Editing a nanobody against a BrnT family toxin

The target was a BrnT family toxin from a Terriglobia bacterium, possibly one domain of the full protein. Its binding site combined a largely hydrophobic face of strands with a neighbouring helix bearing both leucines and acidic side chains.

Target sequence: MNFDWDDANRKHVARHAIGQEEAEDALLIEPSEFELQDHDREDRGLCFGRSRRGRLLTVFYTVRRGKTRVVTAYDMTKEQQLLYFEGQ

Starting nanobody: QVKLEESGGGLVQAGRSLRLSCAASEHLSDILLMGWFRQAPGKERESVAVILISSDRTSYADSVKGRFTISRDNAKKTLYLQMNSLKPEDTAVYYCAAESYSELGEYSWGQGTQVTVSS

Co-folded model of the target and the binder:
Amino acid sequence: MNFDWDDANRKHVARHAIGQEEAEDALLIEPSEFELQDHDREDRGLCFGRSRRGRLLTVFYTVRRGKTRVVTAYDMTKEQQLLYFEGQ
Amino acid sequence: QVKLEESGGGLVQAGRSLRLSCAASEHLSDILLMGWFRQAPGKERESVAVILISSDRTSYADSVKGRFTISRDNAKKTLYLQMNSLKPEDTAVYYCAAESYSELGEYSWGQGTQVTVSS
């Protein structure tokens, strides 16, 4: 998987105390992915996943020119965790 | 920002049914996740049923599986909880909650509706 990082999205995820590596891990280790409703422009994805240290994360991403761009990430809510584990 | 208003609660005998409604102030396509929660006196609030709006994936508490069904009507901006085979232990204030794409990681809550199940 090829990631698209710059200062903007790196700073976005850092506001939730999430590192670049943690967000990447959530998409790579044991992801549960959903297609979002495409409002008017790009394929967008929702991912429930985990970091290598076991942190449970919700990640929103887009795919541009074959690269995966993390848009935002945050800790799963308890209810998102229920959906994640039931989909494993 | 999304505003939620529950209705349909009341007093009902055990074994009977109720349907709760939750009206949202926004189109449901603006919402990531909705759910029903309940809180009995002296207990913590617990999730009852949740739905991921984009996919209709659901999760239910074990205590309500097979008896309760979560659903929604996009045109009416409304979430439902069909509660069948009600038991006295289902007695609680039921709350609707939503996680909007505009405030990810946070829930908006309704005011709650009382459900009382008598034996």
């Amino acid at each position: 998987m090829n990631f698209d990082w710059d200062d903007a999205n790196r700073k976005h995820v850092a506001r939730h105390a999430i590192g670049q590596e943690e967000a990447e891990d959530a998409l790579l280790i044991e992801p549960s992915e959903f297609e979002l409703q495409d409002h008017d422009r790009e394929d967008r994805g929702l991912c429930f996943g985990r970091s290598r240290r076991g942190r449970l994360l919700t990640v929103f991403y887009t795919v541009r020119r074959g690269k995966t761009r993390v848009v935002t990430a945050y800790d799963m809510t308890k209810e998102q965790q229920l959906l994640y584990f039931e989909g494993q | 920002q999304v505003k939620l208003e529950e209705s349909g609660g009341g007093l009902v005998q055990a074994g009977r049914s109720l349907r709760l409604s939750c009206a949202a102030s926004e189109h449901l396509s603006d919402i990531l996740l909705m759910g029903w929660f309940r809180q009995a006196p002296g207990k913590e609030r617990e999730s009852v049923a949740v739905i991921l709006i984009s996919s209709d994936r659901t999760s239910y508490a074990d205590s309500v599986k097979g008896r309760f069904t979560i659903s929604r009507d996009n045109a009416k901006k409304t979430l439902y909880l069909q509660m069948n085979s009600l038991k006295p232990e289902d007695t609680a204030v039921y709350y609707c909650a939503a996680e909007s794409y505009s405030e990810l990681g946070e829930y908006s809550w309704g005011q709650g509706t009382q459900v009382t199940v008598s034996s």

Numbering is sequential along each chain, with no antibody scheme. Every structure and binding effect here was computed, and none was measured.

The binder's CDR2 lay across target F34 and L83, CDR1 touched target F60, and CDR3 reached from target L36 to Y74, T77, E79 and Q80. Each round edited the current lead, initially this starting design, and was compared with it.

We began with L33H+S59Y+G105M. Binder L33 had grazed target E79, Q80 and L83, S59 had hydrogen-bonded to target E86, and G105 had brushed target Y74 and T77. According to the prediction, the variant bound far worse. No reliable pose emerged, so the cause could not be located.

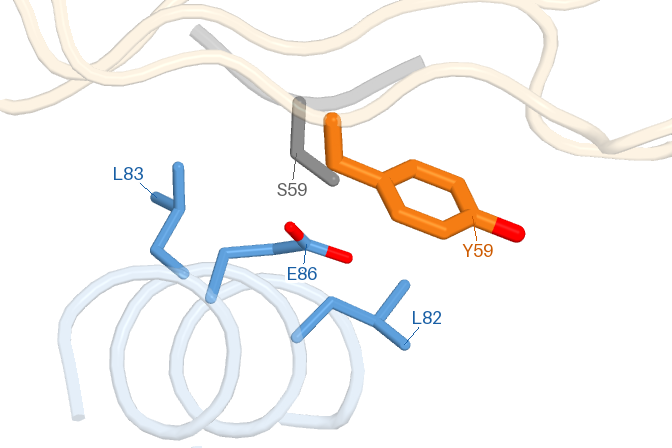
S59Y near target L82, L83 and E86, with the old side chain gray, the new one orange and target residues blue. Here and below, any dashes link polar atoms that lie close in one sampled model; the description keeps to bonds found in a majority of the models.

Next, L33F+S59Q+Y101L revisited two of those positions and replaced Y101, which had rested on target L36 and F60. This was expected to weaken the complex greatly. F33 packed against target E79 and L83, and Q59 against L82 and E86, but L101 scarcely reached target L36. Losing the aromatic cover and the hydrogen bond may both have mattered.

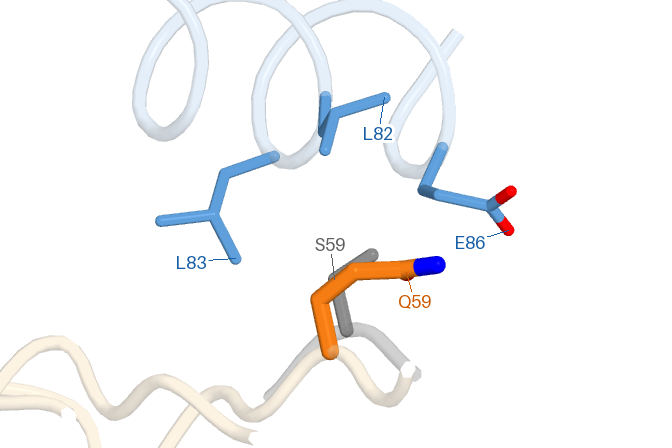
S59Q beside target L82, L83 and E86.

S29L changed a CDR1 serine with no steady target contact. Modelled in complex, the variant seemed about the same as a binder. The leucine found no steady partner either, which probably explained the indifference, and it was not kept.

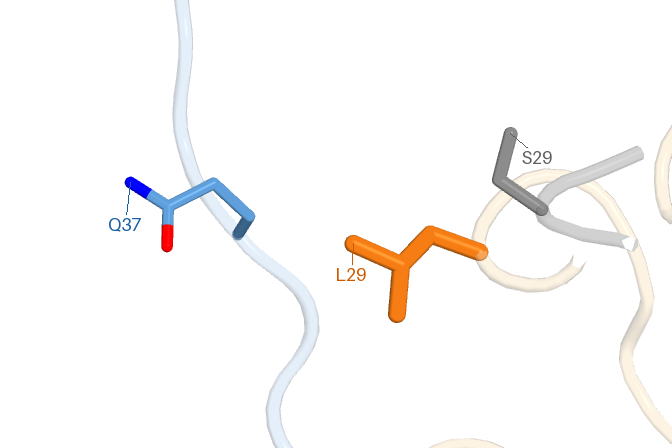
S29L with target Q37.

L32I altered the CDR1 residue resting on target F60. The prediction was for better binding, and this became the current lead. Isoleucine kept that contact, while binder R57 gained packing on target L83 and E99 on target Y74. Branching nearer the backbone may have seated the loop more favorably.

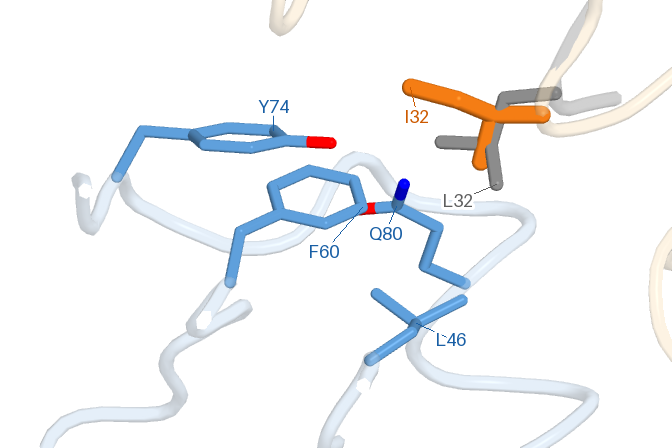
L32I among target L46, F60, Y74 and Q80.

S54F replaced a CDR2 serine that lightly touched target F34, E35, L36 and L46. It was expected to weaken the complex. The ring packed on target F34, but binder S55 lost that same partner, I32 lost target F60, and Y101 lost target L36. Its bulk apparently displaced its neighbours.

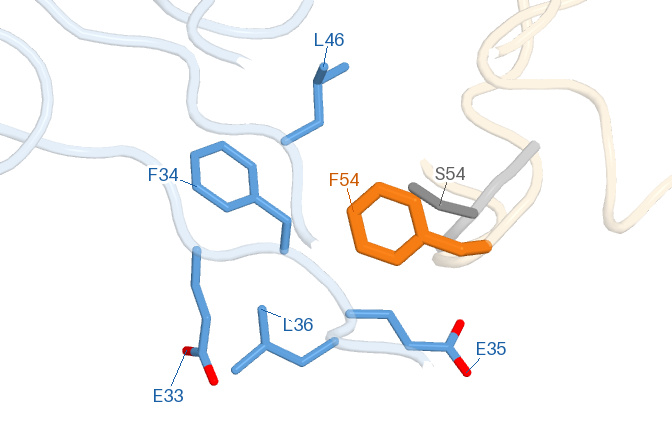
S54F near target F34, E35, L36 and L46.

T58M changed a CDR2 residue that only skimmed target L83 and E86. The modelled variant seemed to bind much as before, and the current lead stayed. Methionine remained just as marginal, suggesting that extra length had little to reach here.

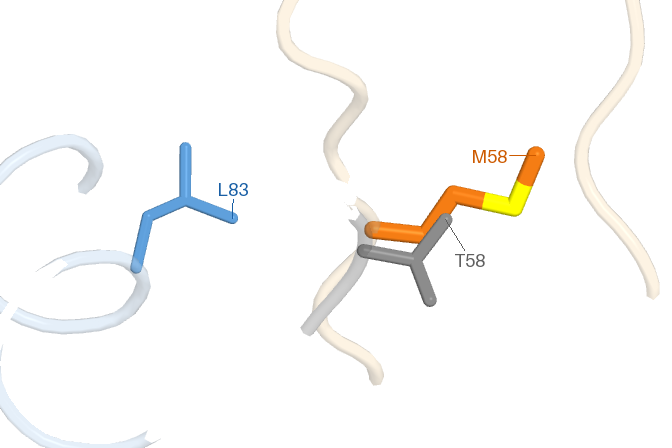
T58M beside target L83.

S54V+S59H+E103S combined the lightly touching S54, the S59 bonded to target E86, and a CDR3 glutamate with no steady contact. According to the prediction, it bound better, and all three edits entered the current lead. V54 packed on target F34 and L36, H59 traded the hydrogen bond for packing on target L82, and S103 stayed clear. Binder L33 also settled against target Q80 and L83. Valine plausibly fitted where phenylalanine had crowded, though no edit could be credited alone.

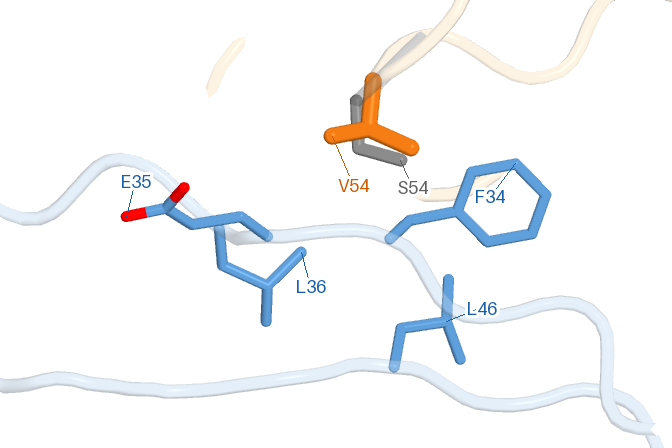
S54V against target F34, E35, L36 and L46.

Then came L33K+R57I+Y107K. L33 now packed on the target helix, R57 touched target F34 and hydrogen-bonded to the L83 backbone, and Y107 bonded to target T77 and E79. A much weaker complex was expected, with no dependable pose. Removing hydrogen-bonding anchors while putting charge beside target L83 may have been too disruptive.

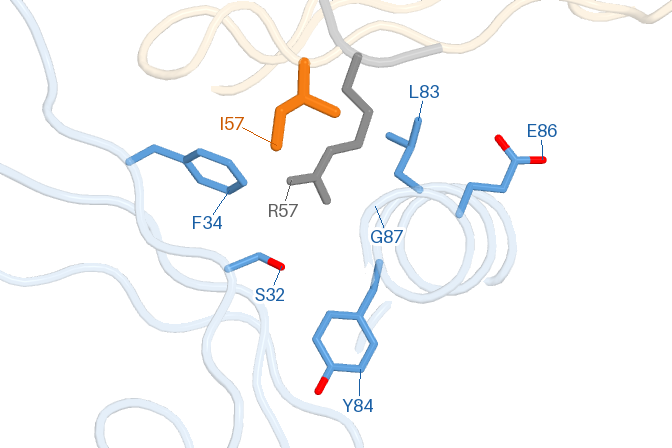
R57I near target S32, F34, L83 and E86.

I32V+Y101F+Y107P changed two binder residues on target F60, along with the tyrosine holding target T77 and E79. In the model, this seemed a weaker binder. V32 added target F48 and Q80, and F101 exchanged target L36 for T72, but P107 held nothing steadily. Binder E99 also lost its bond to target Y74. Proline's inability to replace the tyrosine was one likely cost.

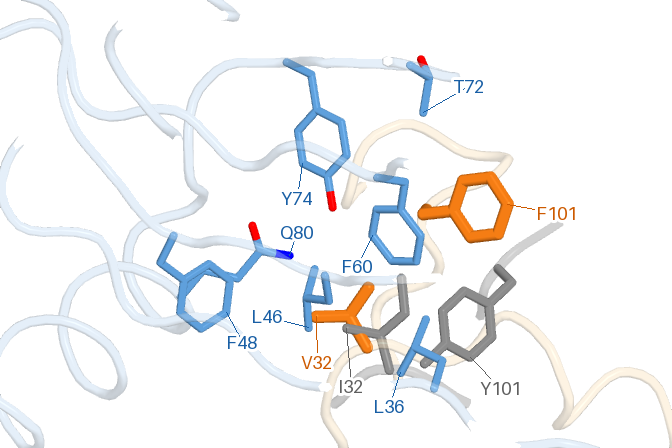
I32V and Y101F around target L36, F48, F60 and T72.

L33F+S55R+H59G altered residues packing on the target helix at L83, on target F34 and on target L82, respectively. Predicted binding was far worse. The pose shifted, with F33 reaching target L46 and F48, R55 bonding to the target E35 backbone, and G59 barely in contact. Binder V54 lost its packing, so the larger side chains may have pushed CDR2 out of place.

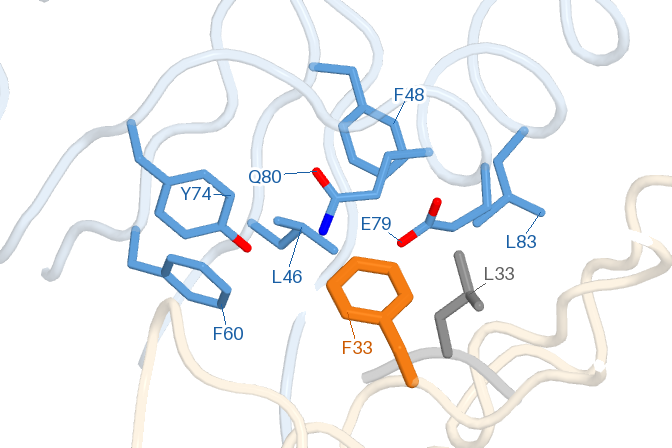
L33F among target L46, F48, Q80 and L83.

L104M+G105Y+Y107F reworked CDR3, where L104 lay on target F60 and Y74, G105 grazed Y74 and T77, and Y107 bonded to T77 and E79. The edits were expected to weaken the complex. M104 added target T72 and Y105 hydrogen-bonded to target H16, but F107 kept only packing on target E79. The new contacts perhaps could not repay the missing hydroxyl.

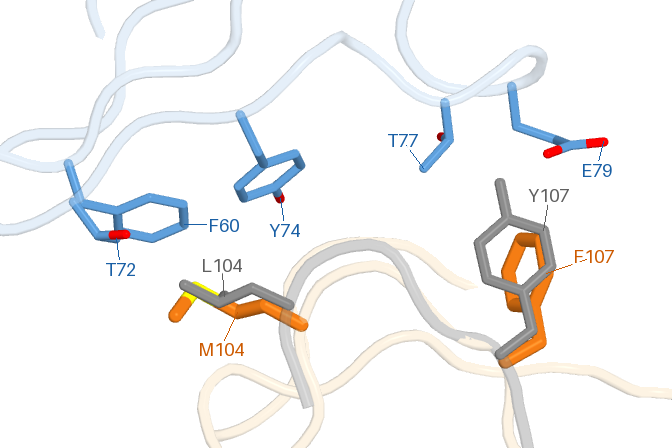
L104M and Y107F near target F60, T72, Y74, T77 and E79.

L33T shortened the leucine packed on target E79, Q80 and L83. The modelled variant seemed neither stronger nor weaker, and was not kept. Threonine only brushed the helix, while binder L52 picked up target L83. Close packing from position 33 therefore appeared dispensable.

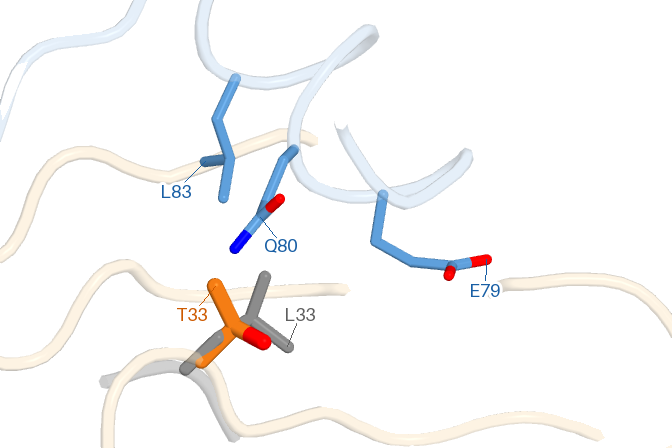
L33T facing target E79, Q80 and L83.

L52I changed the CDR2 leucine lying on target F34 and F48. According to the prediction, it bound far worse. Isoleucine kept target F48 and gained L83 but lost F34, and binder L33 let go of target Q80 and L83. With hydrophobicity nearly unchanged, shape was the likely cause.

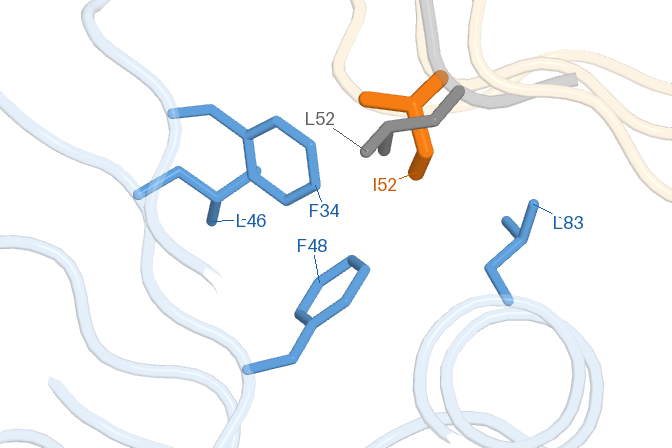
L52I among target F34, L46, F48 and L83.

V50R+T58V+Y101W replaced a valine on target E79 and L83, the marginal T58, and the tyrosine on target L36 and F60. This was expected to weaken the complex sharply. R50 formed a salt bridge with target E79, W101 added target L46, and V58 stayed peripheral. However, binder Y107 lost its bond to target E79 and its packing on T77, so arginine may have competed with an existing anchor.

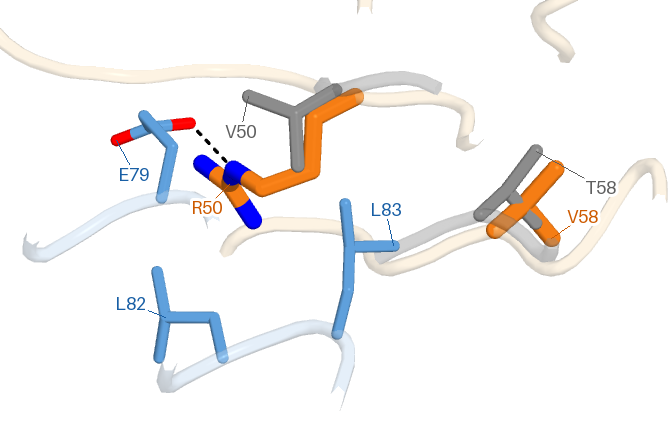
V50R and T58V beside target E79, L82 and L83.

L104V trimmed the CDR3 residue on target F60 and Y74. Modelled in complex, it seemed about equal to the current lead, which stayed. Valine retained both partners, suggesting that a smaller hydrophobic side chain sufficed.

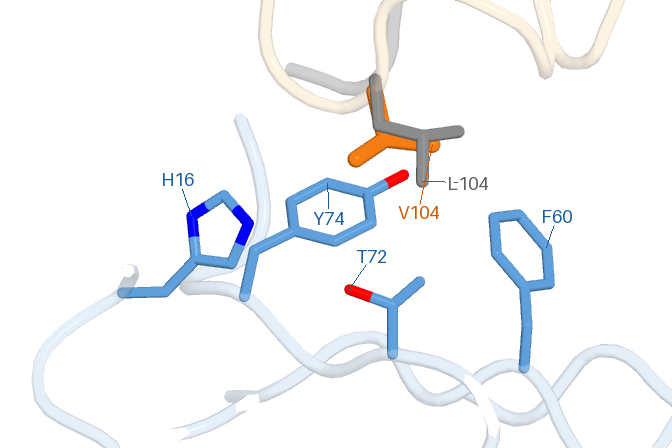
L104V near target F60, T72 and Y74.

V54N+R57H+Y101M changed the valine on target F34 and L36, the arginine bonded to the target L83 backbone, and the tyrosine on target L36 and F60. The prediction was for worse binding. N54 kept only target L36, H57 only F34, and M101 only F60. Each had stopped bridging its partners, which together probably loosened the interface.

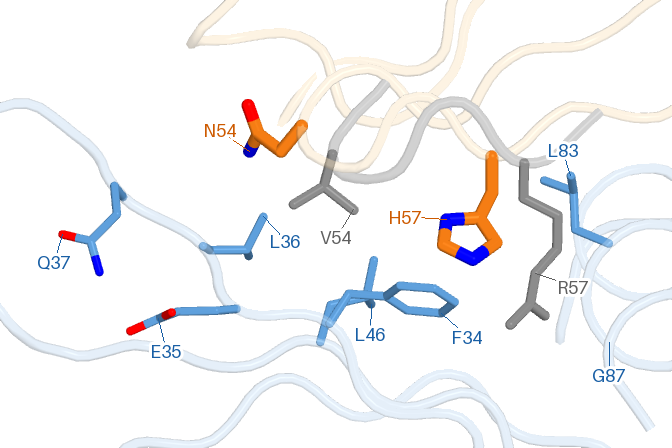
R57H and V54N near target F34, L36 and L83.

S55M enlarged the CDR2 serine against target F34. It was expected to weaken the complex greatly. Methionine still touched F34, but binder V54 lost target L36, and both I32 and Y101 lost target F60. As arginine had hinted earlier, this position seemed to lack room for a long side chain.

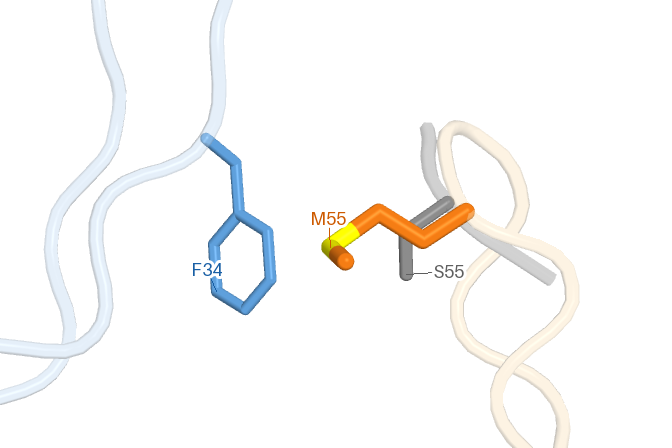
S55M against target F34.

The best design overall carried L32I+S54V+S59H+E103S. It had a confidently modelled interface and was predicted to bind far better than the start.

Final nanobody: QVKLEESGGGLVQAGRSLRLSCAASEHLSDIILMGWFRQAPGKERESVAVILIVSDRTHYADSVKGRFTISRDNAKKTLYLQMNSLKPEDTAVYYCAAESYSSLGEYSWGQGTQVTVSS

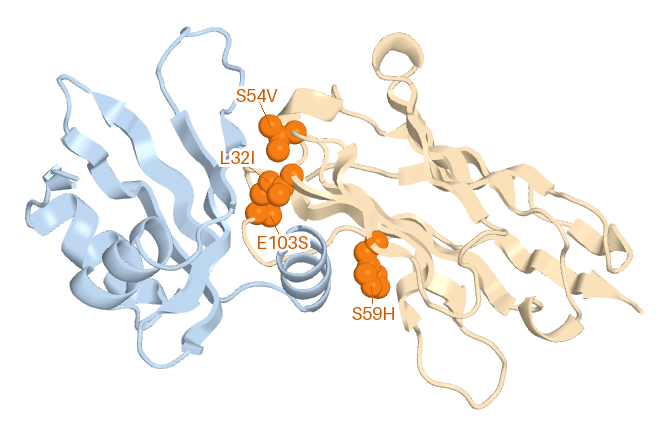
The final complex, with the target pale blue, the binder pale orange and the changed side chains as orange spheres.

On the target's strand face, the predictions favored closely fitting hydrophobic side chains. That meant isoleucine at binder position 32 for target F60, leucine at 52 for F34 and F48, and leucine or valine at 104 for F60 and Y74. Beside target F34, they favored a compact residue such as valine at 54 and a small serine at 55. They also favored keeping binder Y101 across target L36 and F60, although it was only ever replaced alongside other edits.

Around the target helix, the preferred design packed with binder F37, V50 and H59. Its hydrogen bonds ran from binder R57 to the target L83 backbone, from E99 to target Y74 and Q80, and from Y107 to target T77 and E79. Binder position 33 accepted leucine or threonine, while edits at 29 and 58 offered no gain.

The clearest things to avoid were isoleucine at binder position 52 and bulk at 54 or 55. Combined edits also cautioned against aromatic or charged residues at 33, arginine at 50, and removing R57 or Y107. In these predictions, a new contact seldom paid off when it displaced the ones around it.